# Interface mutations in a minibinder designed against a pyridoxamine 5'-phosphate oxidase-related protein

The target is a pyridoxamine 5'-phosphate oxidase-related FMN-binding protein from Actinomycetota.

Target sequence: MRDEVRAVLEEPLAQELMAAAIPARLAYTALDGTPRVVPMGYAWTGSALVMATVAKAPKVRALRANPTVALTVDTNEQPPHMLLVRGTTEIEIVDGVPEVFLDGARKLVRPEAWDGFEEGVRALYDRMAVLTVTPTWARLYDFTSRVPDVIAKQAAARGL

Starting binder sequence: MKLTEKDKASNMLEELSEKVDPSTPKEEFMKLIEELGKKHGLTPEMIEFAKKVHRQYPGGQLY

The two are predicted to dock like this:
Amino acid sequence: MRDEVRAVLEEPLAQELMAAAIPARLAYTALDGTPRVVPMGYAWTGSALVMATVAKAPKVRALRANPTVALTVDTNEQPPHMLLVRGTTEIEIVDGVPEVFLDGARKLVRPEAWDGFEEGVRALYDRMAVLTVTPTWARLYDFTSRVPDVIAKQAAARGL
Amino acid sequence: MKLTEKDKASNMLEELSEKVDPSTPKEEFMKLIEELGKKHGLTPEMIEFAKKVHRQYPGGQLY
């Protein structure tokens, strides 16, 4: 990963966004050449965003044909914070349910549902595809300091 | 040869992955789990278990 990309991803706000209960919105090119965008649980390793999916999911074949991806992680509040990432994807098929899948899902599954979810996934799936996204470009947007005062006042008055 | 419950679930999930993509509506996805579960000989309990697991993952599609 390039130093300038690493510097963006090491910003406190970027680390906060990746630690939050917010899925990545992963964009990829399907085999028919058209775009797809899907929410994905993921884990940040310090050098990559790691995701998992079922081994025979259509996105696995698509990513083998075109490993380039884009993704966003953003807040649903006002003012918004957004992390934009572009990268390339490596794929490894593994037996069972990889810990990276559980790490990503743990951020998003309700705590009271977790034991049932983990047990269920382990019972149902005997193979998964691990998707390792190496960032090649990143931008971090903090609209708190860049929103004109009139827009910020209007958004606050509307609960945005 | 008699299949285990896990072998039946694996066969069902493999066929499911061939029939769905990111544009498949959630209701259609759940209907397919039920239909393919019955086709592959899963018990009603295992079919509901599979539906529950796939409903609970808020991070999006496993497919």

Every structure and outcome described here comes from computational prediction, not from measurement.

## Helix 1 and the C-terminal loop of the binder

The first mutant is p.Lys6Arg/p.Gly59Val. In the starting binder, Lys6 of helix 1 hydrogen-bonds to the backbone of target Arg122 and Ala123, while the loop residue Gly59 only grazes the target around Pro39. The mutant ranks about level with the starting design, which remains the parent. Arg6 keeps the Ala123 bond and lies against target Asp126, and Val59 finds no lasting partner, so neither side chain seems to add much.

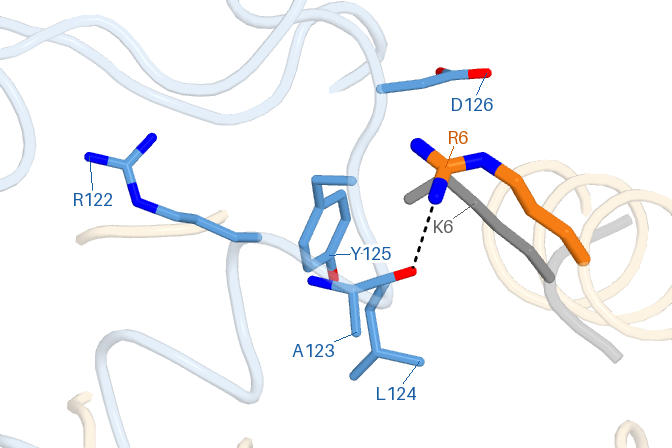
The p.Lys6Arg site beside target Arg122 to Asp126, with the old side chain in gray, the new one in orange and target residues in blue. Each close-up shows one of several predicted models, with close polar atoms joined by dashes; only those that persist from model to model count as bonds in the text.

The mutation p.Gln61Ile replaces a loop glutamine that brushes target Pro39, Met40, Thr53 and Lys59. The modelled interface improves, and this mutant becomes the parent. Ile61 takes over the backbone hydrogen bonds to target Thr53 and Val54 from binder Leu62, and its side chain nestles against target Phe101, Tyr125 and Met128. This largely nonpolar patch probably suits a branched hydrocarbon better than an amide.

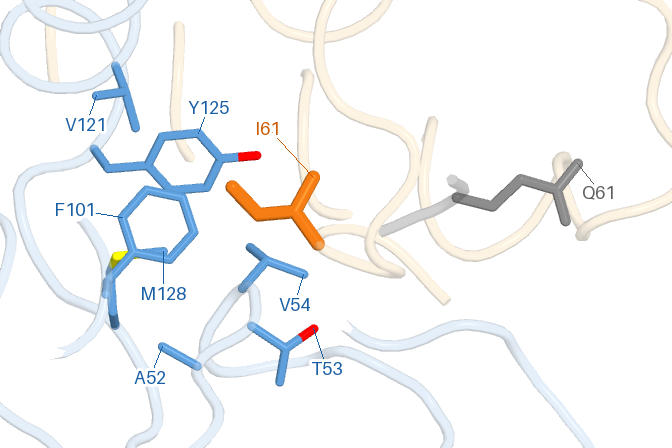
The p.Gln61Ile site with target Thr53, Val54, Phe101, Tyr125 and Met128, the old binder superposed on the new pose.

In p.Ile61Tyr, an aromatic ring replaces the isoleucine lodged against target Phe101, Tyr125 and Met128. This mutant ranks worse, so Ile61 stays. Tyr61 lies instead against target Pro23, Pro39, Met40 and Leu108, and the backbone bonds to Thr53 and Val54 pass back to binder Leu62. Tyrosine appears too bulky for the site that isoleucine fills.

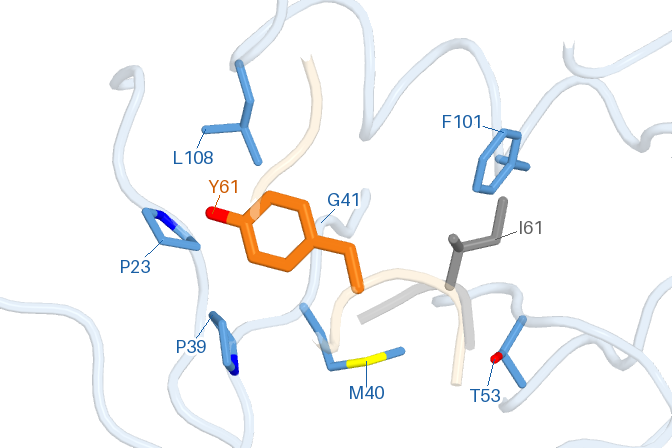
The p.Ile61Tyr site with target Pro23, Pro39, Met40, Phe101 and Leu108.

## Helix 3 and the start of the loop

On binder helix 3, p.Phe49Leu removes a ring that rests on target Glu119, Gly120, Ala123 and Leu124. The mutant ranks better and is carried forward. In this model Leu49 touches only Gly120, and binder Met46 loses its contact with Ala123. The contacts alone do not explain the gain, although a smaller side chain may sit more easily against the target helix.

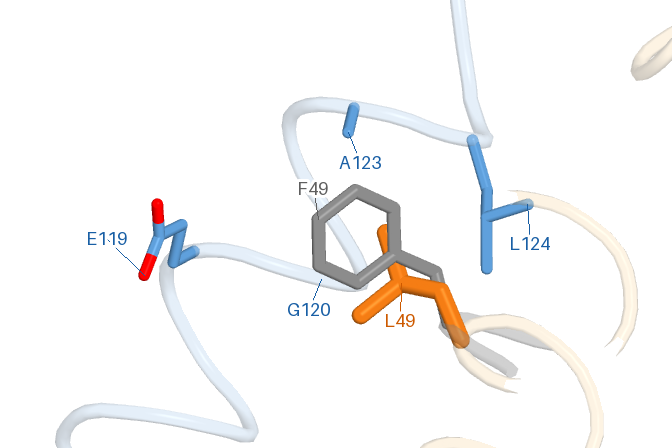
The p.Phe49Leu site facing target Glu119, Gly120, Ala123 and Leu124.

The double mutant p.Phe29Leu/p.Pro58Phe alters a helix 2 residue with no consistent target contact and a loop proline that touches target Leu108. The ranking is essentially unchanged, and neither mutation is kept. Leu29 also stays out of the interface, and Phe58 merely skims target Pro39, which suggests that its ring finds little to bury itself against.

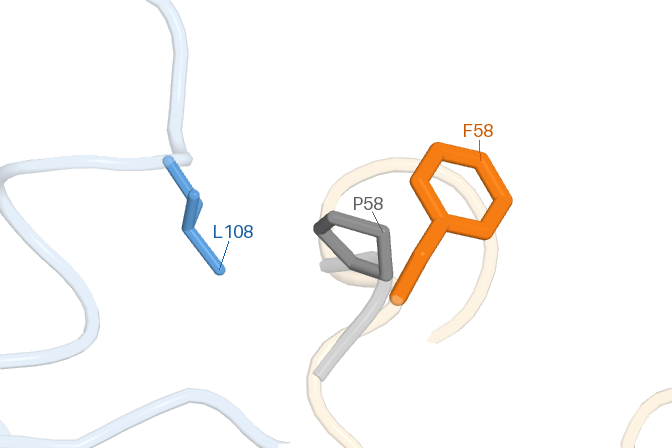
The p.Pro58Phe site with target Leu108.

## Around target Arg127, Pro39 and Phe101

In binder helix 1, p.Ser10Thr adds a methyl group to a serine that hydrogen-bonds to target Asp126. With it the modelled interface improves, and Thr10 joins the parent. The threonine bonds to the backbone of target Leu124 and Asp126, makes a main-chain bond to Leu124, and presses against Asp126 and Arg127. Next door, binder Asn11 gains a hydrogen bond to Arg127. Threonine probably helps by keeping the hydroxyl while adding packing surface and restricting how that hydroxyl can point.

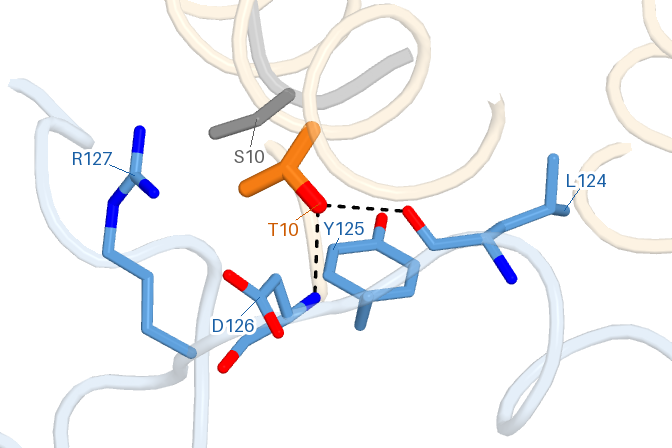
The p.Ser10Thr site with target Leu124, Tyr125, Asp126 and Arg127.

The mutation p.Gly60Asn gives a side chain to a loop residue whose backbone hydrogen-bonds to target Pro39, Thr53 and Lys59. Mutant and parent rank much alike, and glycine is retained. Asn60 keeps the Pro39 bond and meets target Met40 but gives up the bonds to Thr53 and Lys59, so gains and losses may cancel.

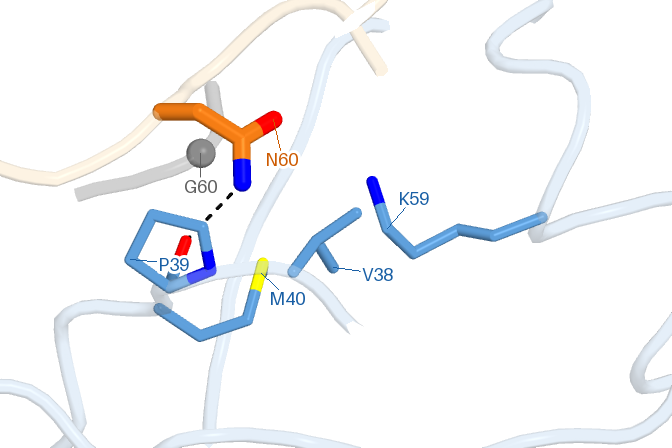
The p.Gly60Asn site with target Val38, Pro39, Met40 and Lys59.

In p.Glu14Val, helix 1 exchanges a glutamate that lies along target Val54 and Lys56 and forms a salt bridge with Arg127. The modelled interface deteriorates sharply, and the parent keeps Glu14. Val14 reaches only Lys56, and binder Thr10 loses its hydrogen bonds to target Leu124. A long acidic side chain likely holds helix 1 against this basic patch in a way that a short, neutral one cannot.

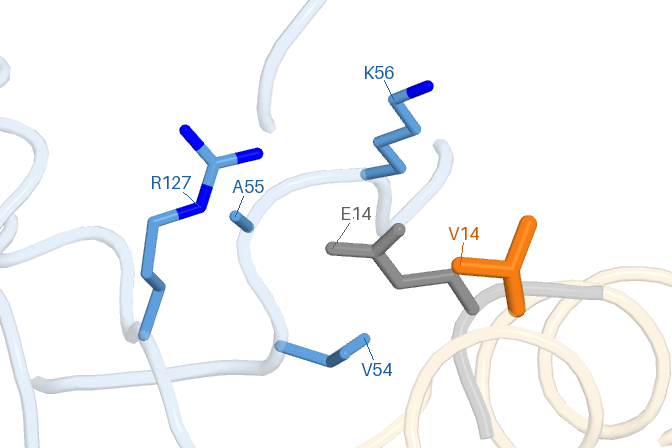
The p.Glu14Val site with target Val54, Ala55, Lys56 and Arg127.

The mutant p.Asp7Gln/p.Tyr57Ile changes both helix 1, where Asp7 sits close to the like charge of target Asp126, and the loop, where Tyr57 contacts target Phe101, Ala105, Leu108 and Phe117. It ranks better, and both mutations pass into the parent. Gln7 has only a glancing contact with Asp126, Ile57 retains Phe101 and Phe117, and binder Pro58 now settles against target Pro39 and Met40. Relief of charge repulsion and a better-seated loop are both plausible causes, but the two mutations are not tested separately.

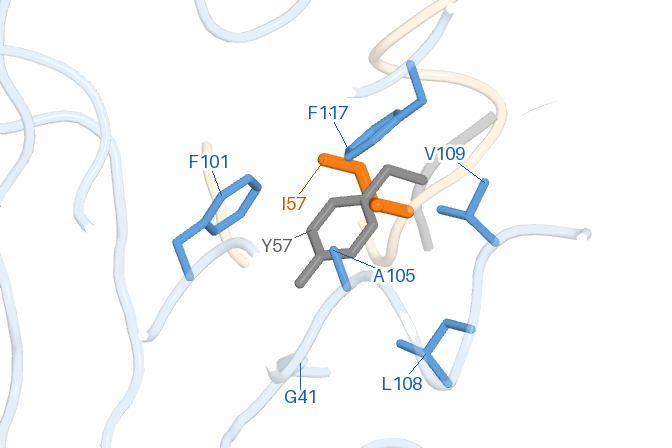
The p.Tyr57Ile site with target Phe101, Ala105, Leu108 and Phe117.

## The target surface from Phe117 to Asp126 and its neighbours

The mutation p.Lys6Arg now appears alone, in a parent whose Lys6 bonds to the backbone of target Arg122 and lies across Ala123, Tyr125 and Asp126. The ranking hardly moves, and lysine stays. Arg6 covers the same surface but trades the Arg122 bond for a salt bridge with Asp126. Either long, basic side chain seems to serve here.

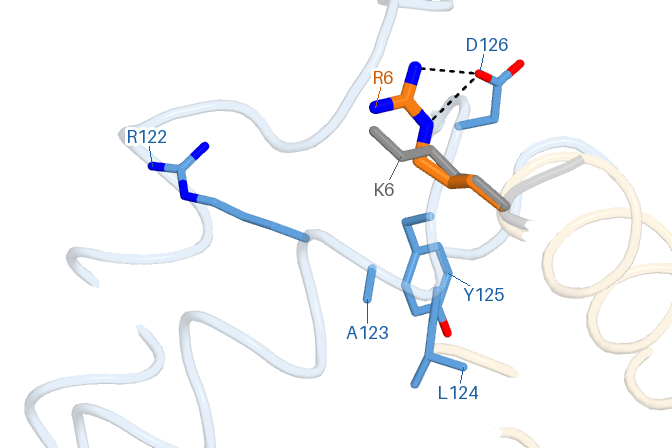
The p.Lys6Arg site with target Arg122, Ala123, Tyr125 and Asp126.

Near the binder's C terminus, p.Leu62Met replaces a leucine that leans on target Val54. The result ranks worse than the parent and is set aside. Met62 makes a backbone bond to target Thr53 and reaches Phe101 and Tyr125, while binder Val53, Ile57 and Pro58 lose contact with target Val121, Phe101 and Pro39, respectively. Methionine may compete for the site used by binder Ile61 and so unsettle the loop.

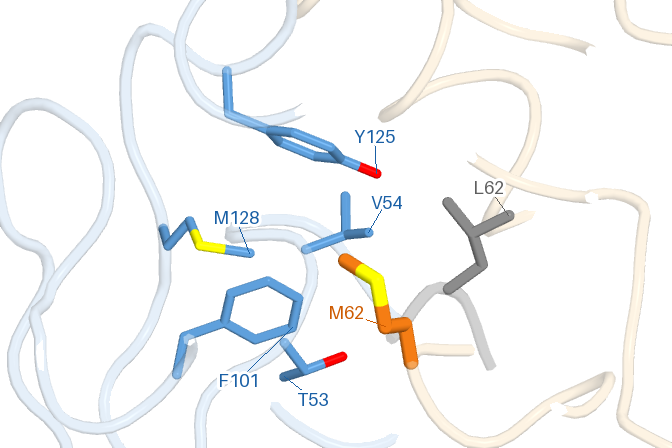
The p.Leu62Met site with target Thr53, Val54, Phe101 and Tyr125, the old binder superposed on the new pose.

In helix 3, p.Ala50Glu puts a charged side chain where alanine abuts target Leu124. The modelled interface deteriorates, and Ala50 is retained. Glu50 still touches Leu124 and adds a hydrogen bond to target Tyr125, but binder Thr10 loses its bonds to the backbone of Leu124 and Asp126. Making room for a larger, charged group at this nonpolar contact probably displaces helix 1, at a cost that the new bond does not repay.

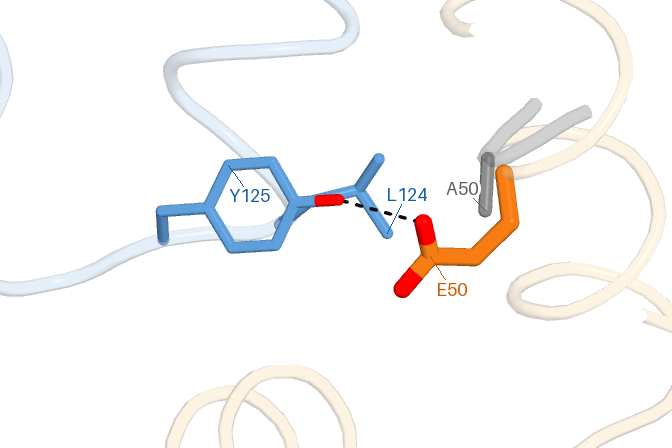
The p.Ala50Glu site with target Leu124 and Tyr125.

At the end of helix 3, p.Gln56Leu changes a residue resting on target Phe117. It makes no appreciable difference to the ranking, and the parent stands. Leu56 touches target Ala113 as well as Phe117, while binder Ile57 slips away from target Phe101. Added hydrophobicity apparently brings no net benefit here.

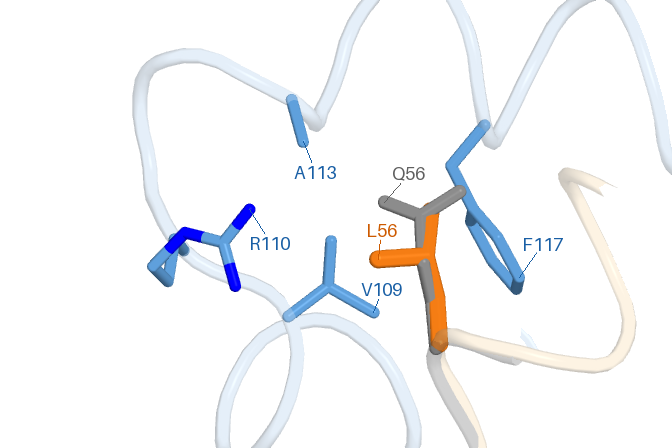
The p.Gln56Leu site with target Val109, Arg110, Ala113 and Phe117.

The double mutant p.Lys6Tyr/p.Leu49Ile replaces the lysine bonded to the backbone of target Arg122 and the leucine that, in this parent, touches target Gly120 and Leu124. It ranks far worse, and neither mutation is kept. Tyr6 lies across target Ala123, Tyr125 and Asp126 and bonds to the backbone of Tyr125 instead of Arg122, while Ile49 keeps the leucine's partners. Binder Thr10 and Asn11 both lose hold of target Arg127, hinting at a shift of helix 1, but this mutant alone cannot show which mutation is responsible.

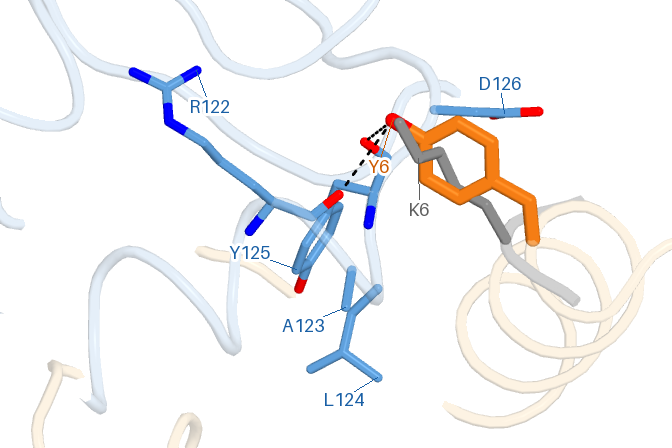
The p.Lys6Tyr site of the double mutant with target Arg122 to Asp126.

The single mutation p.Lys6Tyr removes the same lysine from its place along target Arg122 to Asp126 and leaves Leu49 intact. The modelled interface deteriorates severely, so Lys6 remains. Tyr6 makes the same contacts as in the double mutant and is enough by itself to cause a large loss, which leaves the effect of Ile49 unresolved. The modest contact changes explain little. Since arginine is tolerated, the likely requirement is a flexible, positively charged side chain near target Asp126.

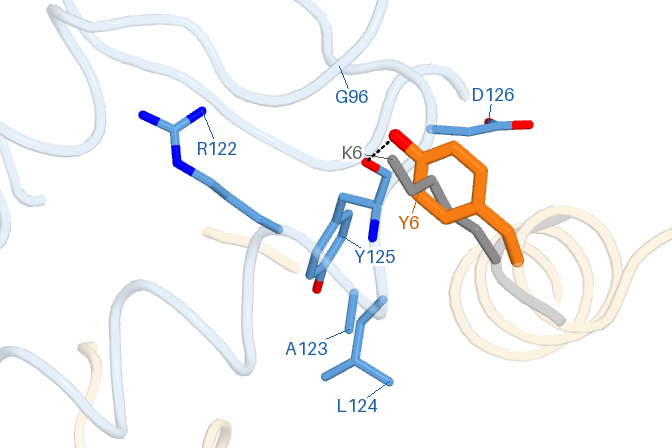
The p.Lys6Tyr site with target Gly96 and Arg122 to Asp126.

One turn along helix 1, p.Ala9Val enlarges an alanine that touches target Leu124. This mutant ranks far worse than the parent and is not carried forward. Val9 still meets Leu124, but binder Thr10 loses its main-chain bond to that residue, and binder Lys6 comes away from target Tyr125 and Asp126. The branched side chain probably wedges helix 1 away from the target.

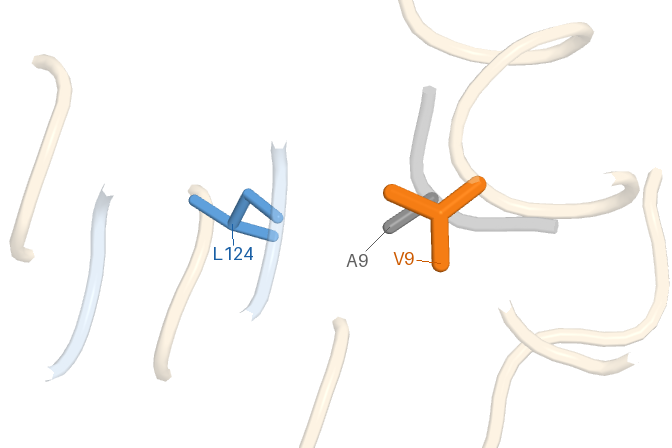
The p.Ala9Val site with target Leu124.

## The interface as a whole

The best design carries p.Asp7Gln/p.Ser10Thr/p.Phe49Leu/p.Tyr57Ile/p.Gln61Ile. It ranks far better than the starting binder, and its interface is predicted with confidence.

Final binder sequence: MKLTEKQKATNMLEELSEKVDPSTPKEEFMKLIEELGKKHGLTPEMIELAKKVHRQIPGGILY

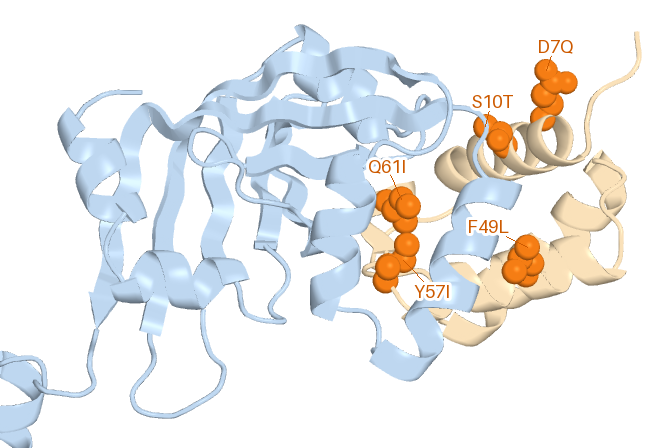
The final complex, with the target in pale blue, the binder in pale orange and the side chains that differ from the start as orange spheres.

In binder helix 1, the predictions favor a close approach to target Arg122 through Arg127, with complementary charges. That means lysine or arginine at position 6 near target Asp126, a small alanine at 9, threonine at 10 to bond to the target backbone, and glutamate at 14 to pair with target Arg127. A neutral residue at 7 may also help, though that change is seen only together with Ile57.

In helix 3, they favor modest nonpolar side chains against target Gly120 and Leu124, namely leucine over phenylalanine at 49 and alanine at 50. Binder Val53 and His54 also contact this face but are not varied, and position 56 accepts glutamine or leucine. In the loop, the preferred arrangement has Ile61 against target Phe101, Tyr125 and Met128 with its backbone bonded to Thr53 and Val54, accompanied by Ile57 on target Phe101 and Phe117 and by Leu62 on Val54.

The predictions weigh most heavily against tyrosine at 6 and valine at 9 or 14, and also against glutamate at 50, tyrosine at 61 and methionine at 62. Several of these keep or add contacts of their own while disturbing those of other binder residues, so the favored side chains are those that fit their site and leave the neighbouring packing and backbone hydrogen bonds in place.